The target is a YgiT-type zinc finger protein from Chloroflexota.

Target sequence: MKAKKNKRERSPQMQQVSAGLRDVLGITQWRKEHPHATWAEIEAEVDEQMNQLRAQLIQDVVQMGETEDWSQKPPEERPRCTTCGKPLWARGEQTRFLQTTGGEAVKLTRSYGTCPQCGRGFFPPG

Starting minibinder sequence: MSAYEYFEELLDDLFEDFGEDDPDIEEAYEEAKEKLKRNPNDPERLIEEFLDFVEFILKHLLS

Predicted structure:
């Protein structure tokens, strides 16, 4: 006998993926509402939803590997300028797009920083 | 949270929503959990194993 998992307080990341899962698995309701859909139309809808879910999961995993927000750390724990060695000053967040091997682009958002001595900009992982 | 823990939680959520009182989904769920445990540090494999479970549920519900 398995204890039921208490479904409470999820991160925004988990909430977003849970919504995507419901969309994919809601296709059975879509099928019931579209009784005239051809086999090809059903297969295409399934394939599209699975591809979108795959891209979303890849985005989540990539963001997890780089998600610790260094701008919240004390200066001694922050990334440092590769030239000057000084801890970076946080300058807000920036977004980049990464191309996956599956052809979908994933969005990565991280804190951007500058060196207080030389002014060089950095987009470091956490 | 590790990638392994992330996919395990998603797997549990799907089982909660679709798998209670369905022995075929329960069997697939237990197999998927074991497969995740065998590759806890391989994010690409974790994604593939999780997506296999999602596809199983979908095909099962459409049958």

All structures and binding outcomes described here are computed predictions, not measurements.

The first design changes the binder's Glu9 to Asp. Glu9 lies in helix 1 and only grazes the target's Met14. The variant is predicted to bind about as well as the starting sequence, which remains the working design. Asp9 also just brushes Met14, while the binder's Leu10 loses its contact with that residue. Shortening the side chain keeps its charge and appears to matter little here.

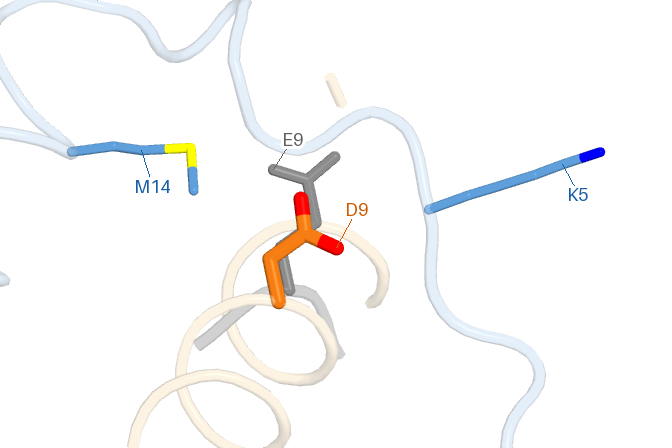
Glu9 to Asp near the target's Lys5 and Met14, with the old side chain in gray, the new one in orange and target residues in blue. In every panel, a dashed line is a polar contact in that particular model; the text counts only contacts that most of the models share.

The next substitution is Leu61 to Phe, in the binder's helix 3, where the leucine rests against the target's Thr28. Predicted affinity stays about level with the working design, and Leu61 is kept. The phenylalanine lies against the same threonine and finds no further partner, so its larger surface probably goes unused.

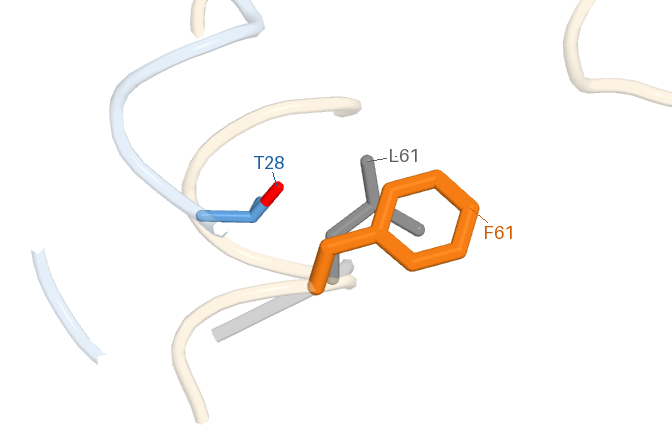
Leu61 to Phe beside the target's Thr28.

Two binder substitutions come together next, Phe7 to Ile and Leu51 to Tyr. Phe7, in helix 1, contacts the target's Leu57 and Val61. Leu51, in helix 3, nestles among the target's Met50, Leu53, Arg54 and Leu57. Predicted binding worsens, and neither change is kept. The complex cannot be modelled with confidence, so the new contacts are unknown. Isoleucine may fill less of the space at position 7, or tyrosine may crowd a mostly nonpolar site, but the two effects cannot be separated.

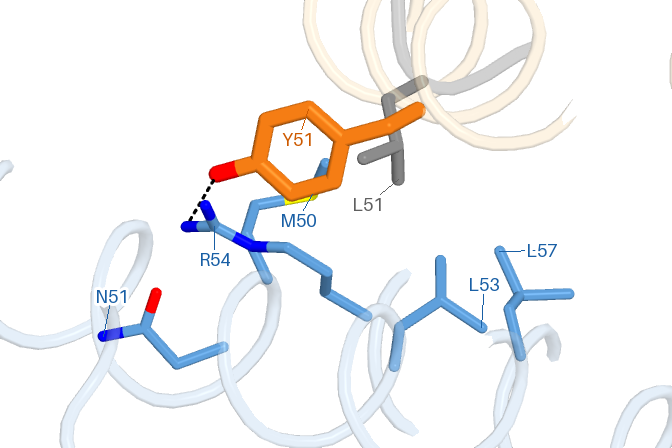
Leu51 to Tyr, with the target's Met50, Asn51, Leu53, Arg54 and Leu57.

Another design pairs Phe18 to Tyr with Lys59 to Tyr. The binder's Phe18, in helix 1, leans on the target's Leu25, while Lys59, in helix 3, has no lasting contact with the target. This variant is a better predicted binder and becomes the working design. Tyr18 keeps the contact with Leu25, and Tyr59 now lies against the target's Trp39 and Val46. An aromatic ring offers those nonpolar side chains a broad, rigid surface that a flexible lysine does not. That is a plausible source of the gain, although this design cannot divide the credit between the two tyrosines.

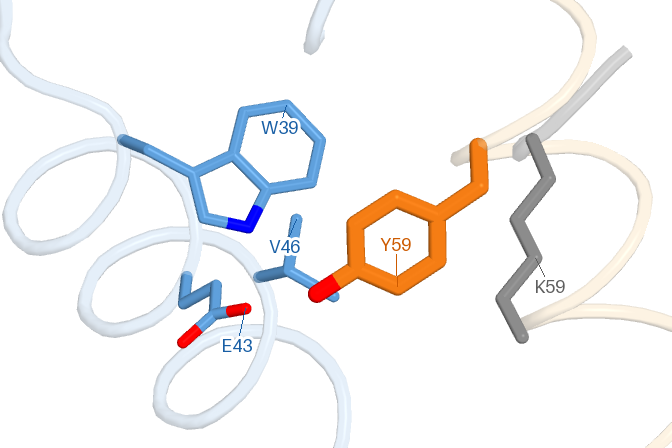
Lys59 to Tyr, with the target's Trp39, Glu43 and Val46.

Back in helix 1 of the binder, the substitution is Leu14 to Val. The leucine touches the target's Leu25. Affinity is expected to stay roughly where it is, so Leu14 remains. Valine contacts the target's Leu21 instead, and trading one hydrophobic neighbor for another seems to be an even exchange.

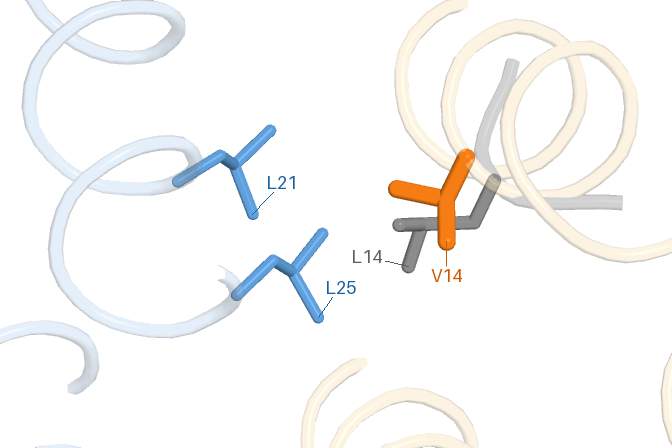
Leu14 to Val, with the target's Leu21 and Leu25.

The following design changes the binder's Leu61 to Arg, again at the contact with the target's Thr28. Computed binding holds, and the working design is unchanged. Arginine still rests on Thr28, perhaps using the nonpolar stem of its side chain. Since leucine, phenylalanine and arginine all fare alike, this position appears to be permissive.

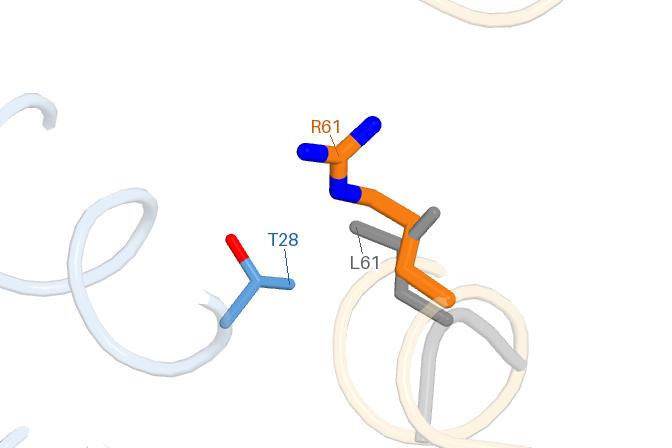
Leu61 to Arg beside the target's Thr28.

Next comes Leu46 to Met, at a position in the binder's helix 3 that makes no consistent contact with the target. The variant is modelled as a better binder than the working design and takes its place. Met46 does not engage the target either, but the binder's Tyr6 gains a contact with the target's Leu57. The flexible methionine may let the binder's helices settle a little differently, though no direct contact explains the improvement.

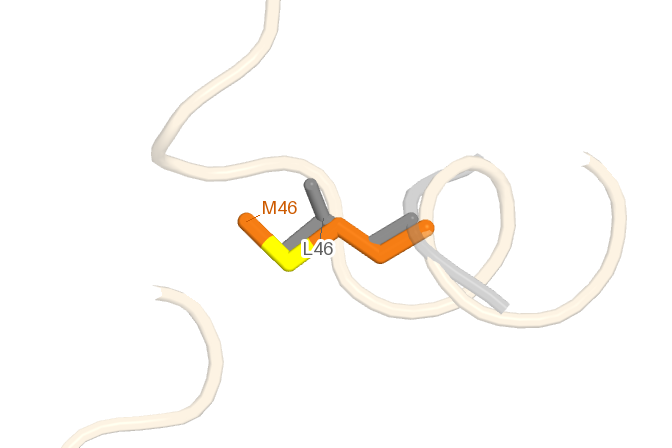
Leu46 to Met, with no target residue close enough to be drawn.

In helix 1, the binder's Leu10 sits against the target's Met14 and Val17, and this design changes Leu10 to Phe. Predicted affinity rises, and the variant becomes the working design. Phe10 keeps both partners and also reaches the target's Leu21. Some contacts lapse elsewhere: the binder's Tyr6, Val54 and Leu62 lose the target's Val17, Leu53 and Ile27, respectively. The larger ring probably covers this hydrophobic stretch of target helix well enough to outweigh those losses.

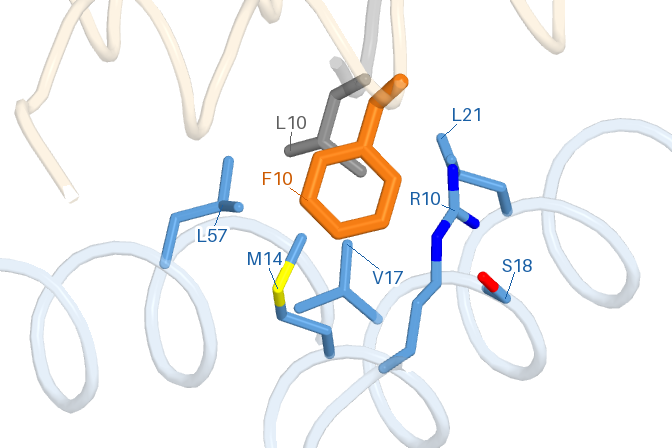
Leu10 to Phe, with target residues including Met14, Val17 and Leu21.

The next design changes the binder's Tyr59 to His, replacing the ring that lies on the target's Trp39 and Val46. Binding is predicted to worsen, so Tyr59 stays. Histidine makes no stable contact with the target, and the neighboring Leu58 loses the target's Ile27. A new hydrogen bond involving the backbone at the binder's Leu62 and the target's Arg31 does not make up the difference. Histidine is aromatic but smaller and more polar, which suggests that this patch needs the larger nonpolar face of tyrosine.

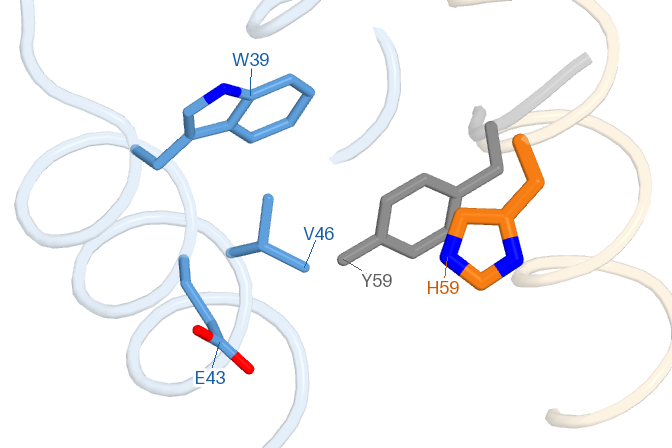
Tyr59 to His, with the target's Trp39, Glu43 and Val46.

Near the start of the binder's helix 1, the substitution is Ala3 to Pro. The alanine is only just in touch with the target's Met64. The variant is computed to be about as good a binder as the working design, and it is not carried forward. Proline's contact with Met64 is equally faint. Proline often disrupts the middle of a helix but is commonly tolerated in the first turn, which may be why it costs nothing evident here.

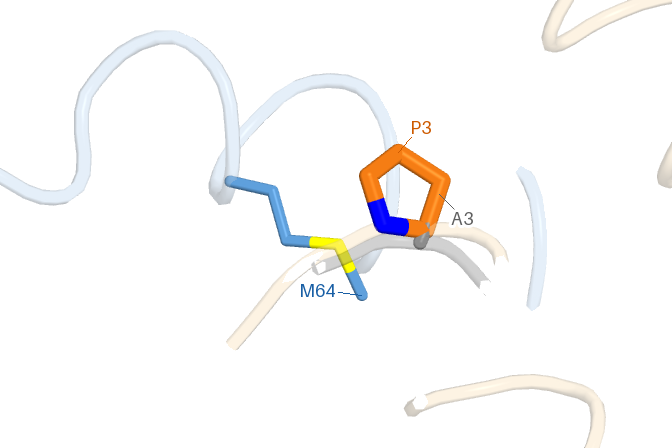
Ala3 to Pro near the target's Met64.

The design that follows changes Phe50 to Ile in the binder's helix 3. Phe50 bridges the target's Leu21 and Leu57. Predicted affinity sinks far below that of the working design, and Phe50 is retained. Isoleucine keeps Leu57 but no longer reaches Leu21. Helix 1 also rearranges its contacts: the binder's Tyr6, Phe10 and Leu14 pick up the target's Val17, Leu57 and Leu21, respectively. Meanwhile the binder's Met1 loses Met14, Tyr6 loses Leu57, and Glu9 loses a salt bridge to the target's Arg10. The shorter, branched side chain probably leaves a gap that the rest of the interface cannot adequately fill.

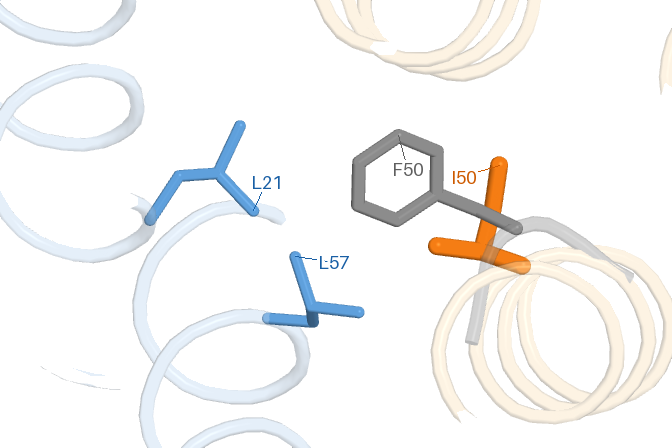
Phe50 to Ile, with the target's Leu21 and Leu57.

Leu14 to Trp and Tyr59 to Asp are then made together in the binder. In the current working design, Leu14 only skims the target's Leu21 and Leu25, while Tyr59 rests on Trp39 and Val46. Modelled binding worsens sharply, and both substitutions are dropped. Trp14 does settle against both leucines, but Asp59 has no steady partner. The binder's Phe10 and Val54 gain contacts, while its Ile57 loses the target's Leu25, and its Glu9 and Glu48 lose salt bridges to the target's Arg10 and Arg54. A short, charged aspartate is a poor match for a nonpolar patch, consistent with the histidine result. The bulky tryptophan could also be to blame, since it is not tested alone.

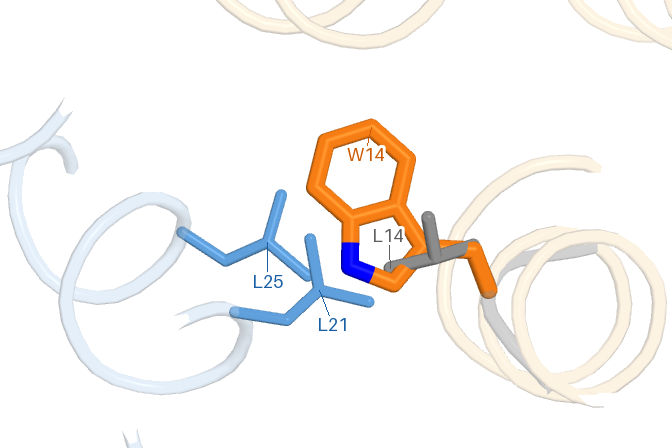
Leu14 to Trp, with the target's Leu21 and Leu25.

At the binder's C terminus, the substitution is Ser63 to Gln. The serine lies beyond helix 3 and has no regular contact with the target. Affinity is predicted to stay about level, and Ser63 is kept. Glutamine finds no partner either, as might be expected of a polar residue on a free chain end. A distant salt bridge appears between the binder's Asp13 and the target's Lys7, without evident benefit.

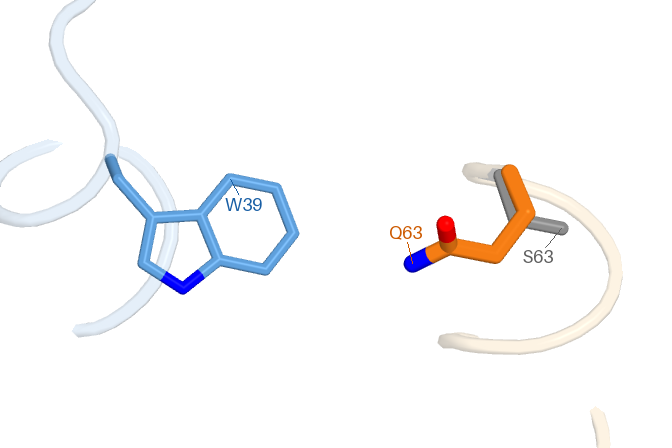
Ser63 to Gln, with the target's Trp39.

Another design changes the binder's Leu51 to Met, within the site formed by the target's Met50, Leu53, Arg54 and Leu57. Predicted binding holds, so the working design keeps its leucine. Methionine contacts the same residues, and the binder's Val54 and Glu55 gain contacts with the target's Leu53 and Met50, respectively. A nonpolar side chain of similar volume seems to do the same job, and the extra contacts bring no clear advantage.

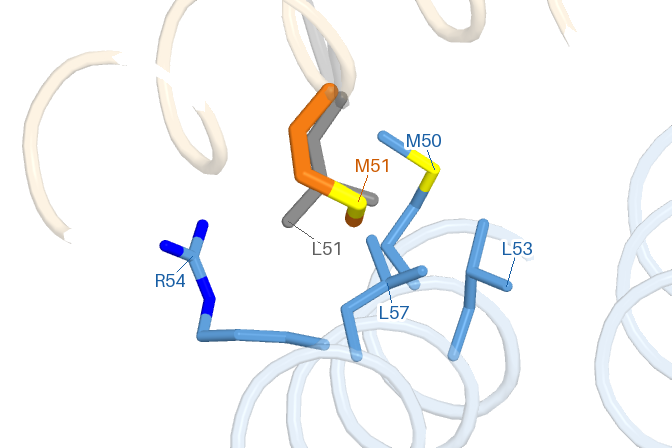
Leu51 to Met, with the target's Met50, Leu53, Arg54 and Leu57.

One helical turn away, the binder's Glu48 forms a salt bridge with the target's Arg54, and the substitution here is Glu48 to Asp. The variant is expected to bind about as well as the working design, which stays as it is. Aspartate preserves the salt bridge, probably because the long arginine side chain can adjust to meet a shorter acid.

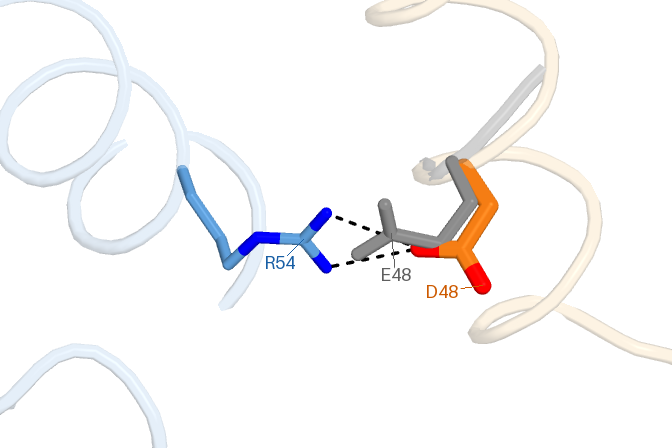
Glu48 to Asp beside the target's Arg54.

The next design changes the binder's Phe50 to Val, again replacing the ring between the target's Leu21 and Leu57. Predicted affinity falls far below that of the working design, and Phe50 stays. Like isoleucine, valine touches Leu57 but misses Leu21. The binder's Met1, Tyr6 and Glu9 lose the same contacts as before, and new ones made by its Tyr6, Leu14 and Val54 do not compensate. Together the two variants suggest that hydrophobicity alone is not enough here, and that the side chain must be large enough to span both leucines.

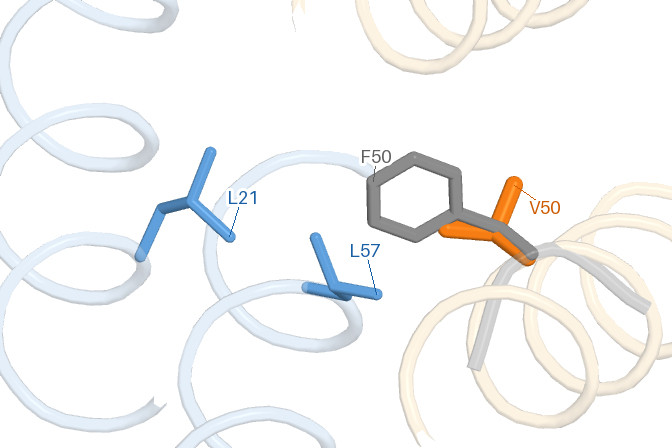
Phe50 to Val, with the target's Leu21 and Leu57.

The best design overall carries Leu10 to Phe, Phe18 to Tyr, Leu46 to Met and Lys59 to Tyr. It is predicted to bind far better than the starting sequence, and its interface is modelled with confidence.

Final minibinder sequence: MSAYEYFEEFLDDLFEDYGEDDPDIEEAYEEAKEKLKRNPNDPERMIEEFLDFVEFILYHLLS

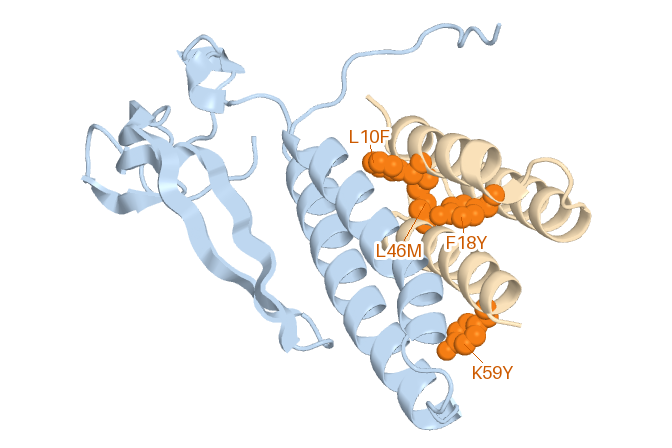
The whole final complex, with the target in pale blue, the binder in pale orange and the side chains that differ from the start as orange spheres.

For this target, the predictions favor broad nonpolar coverage from the binder's helices 1 and 3, with large aromatic rings at key positions. The clearest preferences are Phe50 between the target's Leu21 and Leu57, Phe10 along its Met14, Val17 and Leu21, and Tyr59 on its Trp39 and Val46. Position 51 accepts leucine or methionine, and methionine is favored over leucine at position 46, apparently indirectly. The binder's Tyr6, Phe7, Tyr18, Ile47, Leu58 and Leu62 add further packing, with Tyr6 also hydrogen bonding to the target's Asp60, though their individual contributions are not isolated. Acidic binder residues at positions 9, 13, 16 and 48 meet the target's Lys4, Arg10 and Arg54, and aspartate serves about as well as glutamate in the designs that test 9 and 48.

The predictions argue against short, branched side chains at binder position 50 and smaller, polar ones at position 59. They also disfavor the pairings of Ile7 with Tyr51 and of Trp14 with Asp59. Binder positions 3, 61 and 63 tolerate the substitutions tried, as position 14 tolerates valine, but none of those changes offers a clear predicted gain.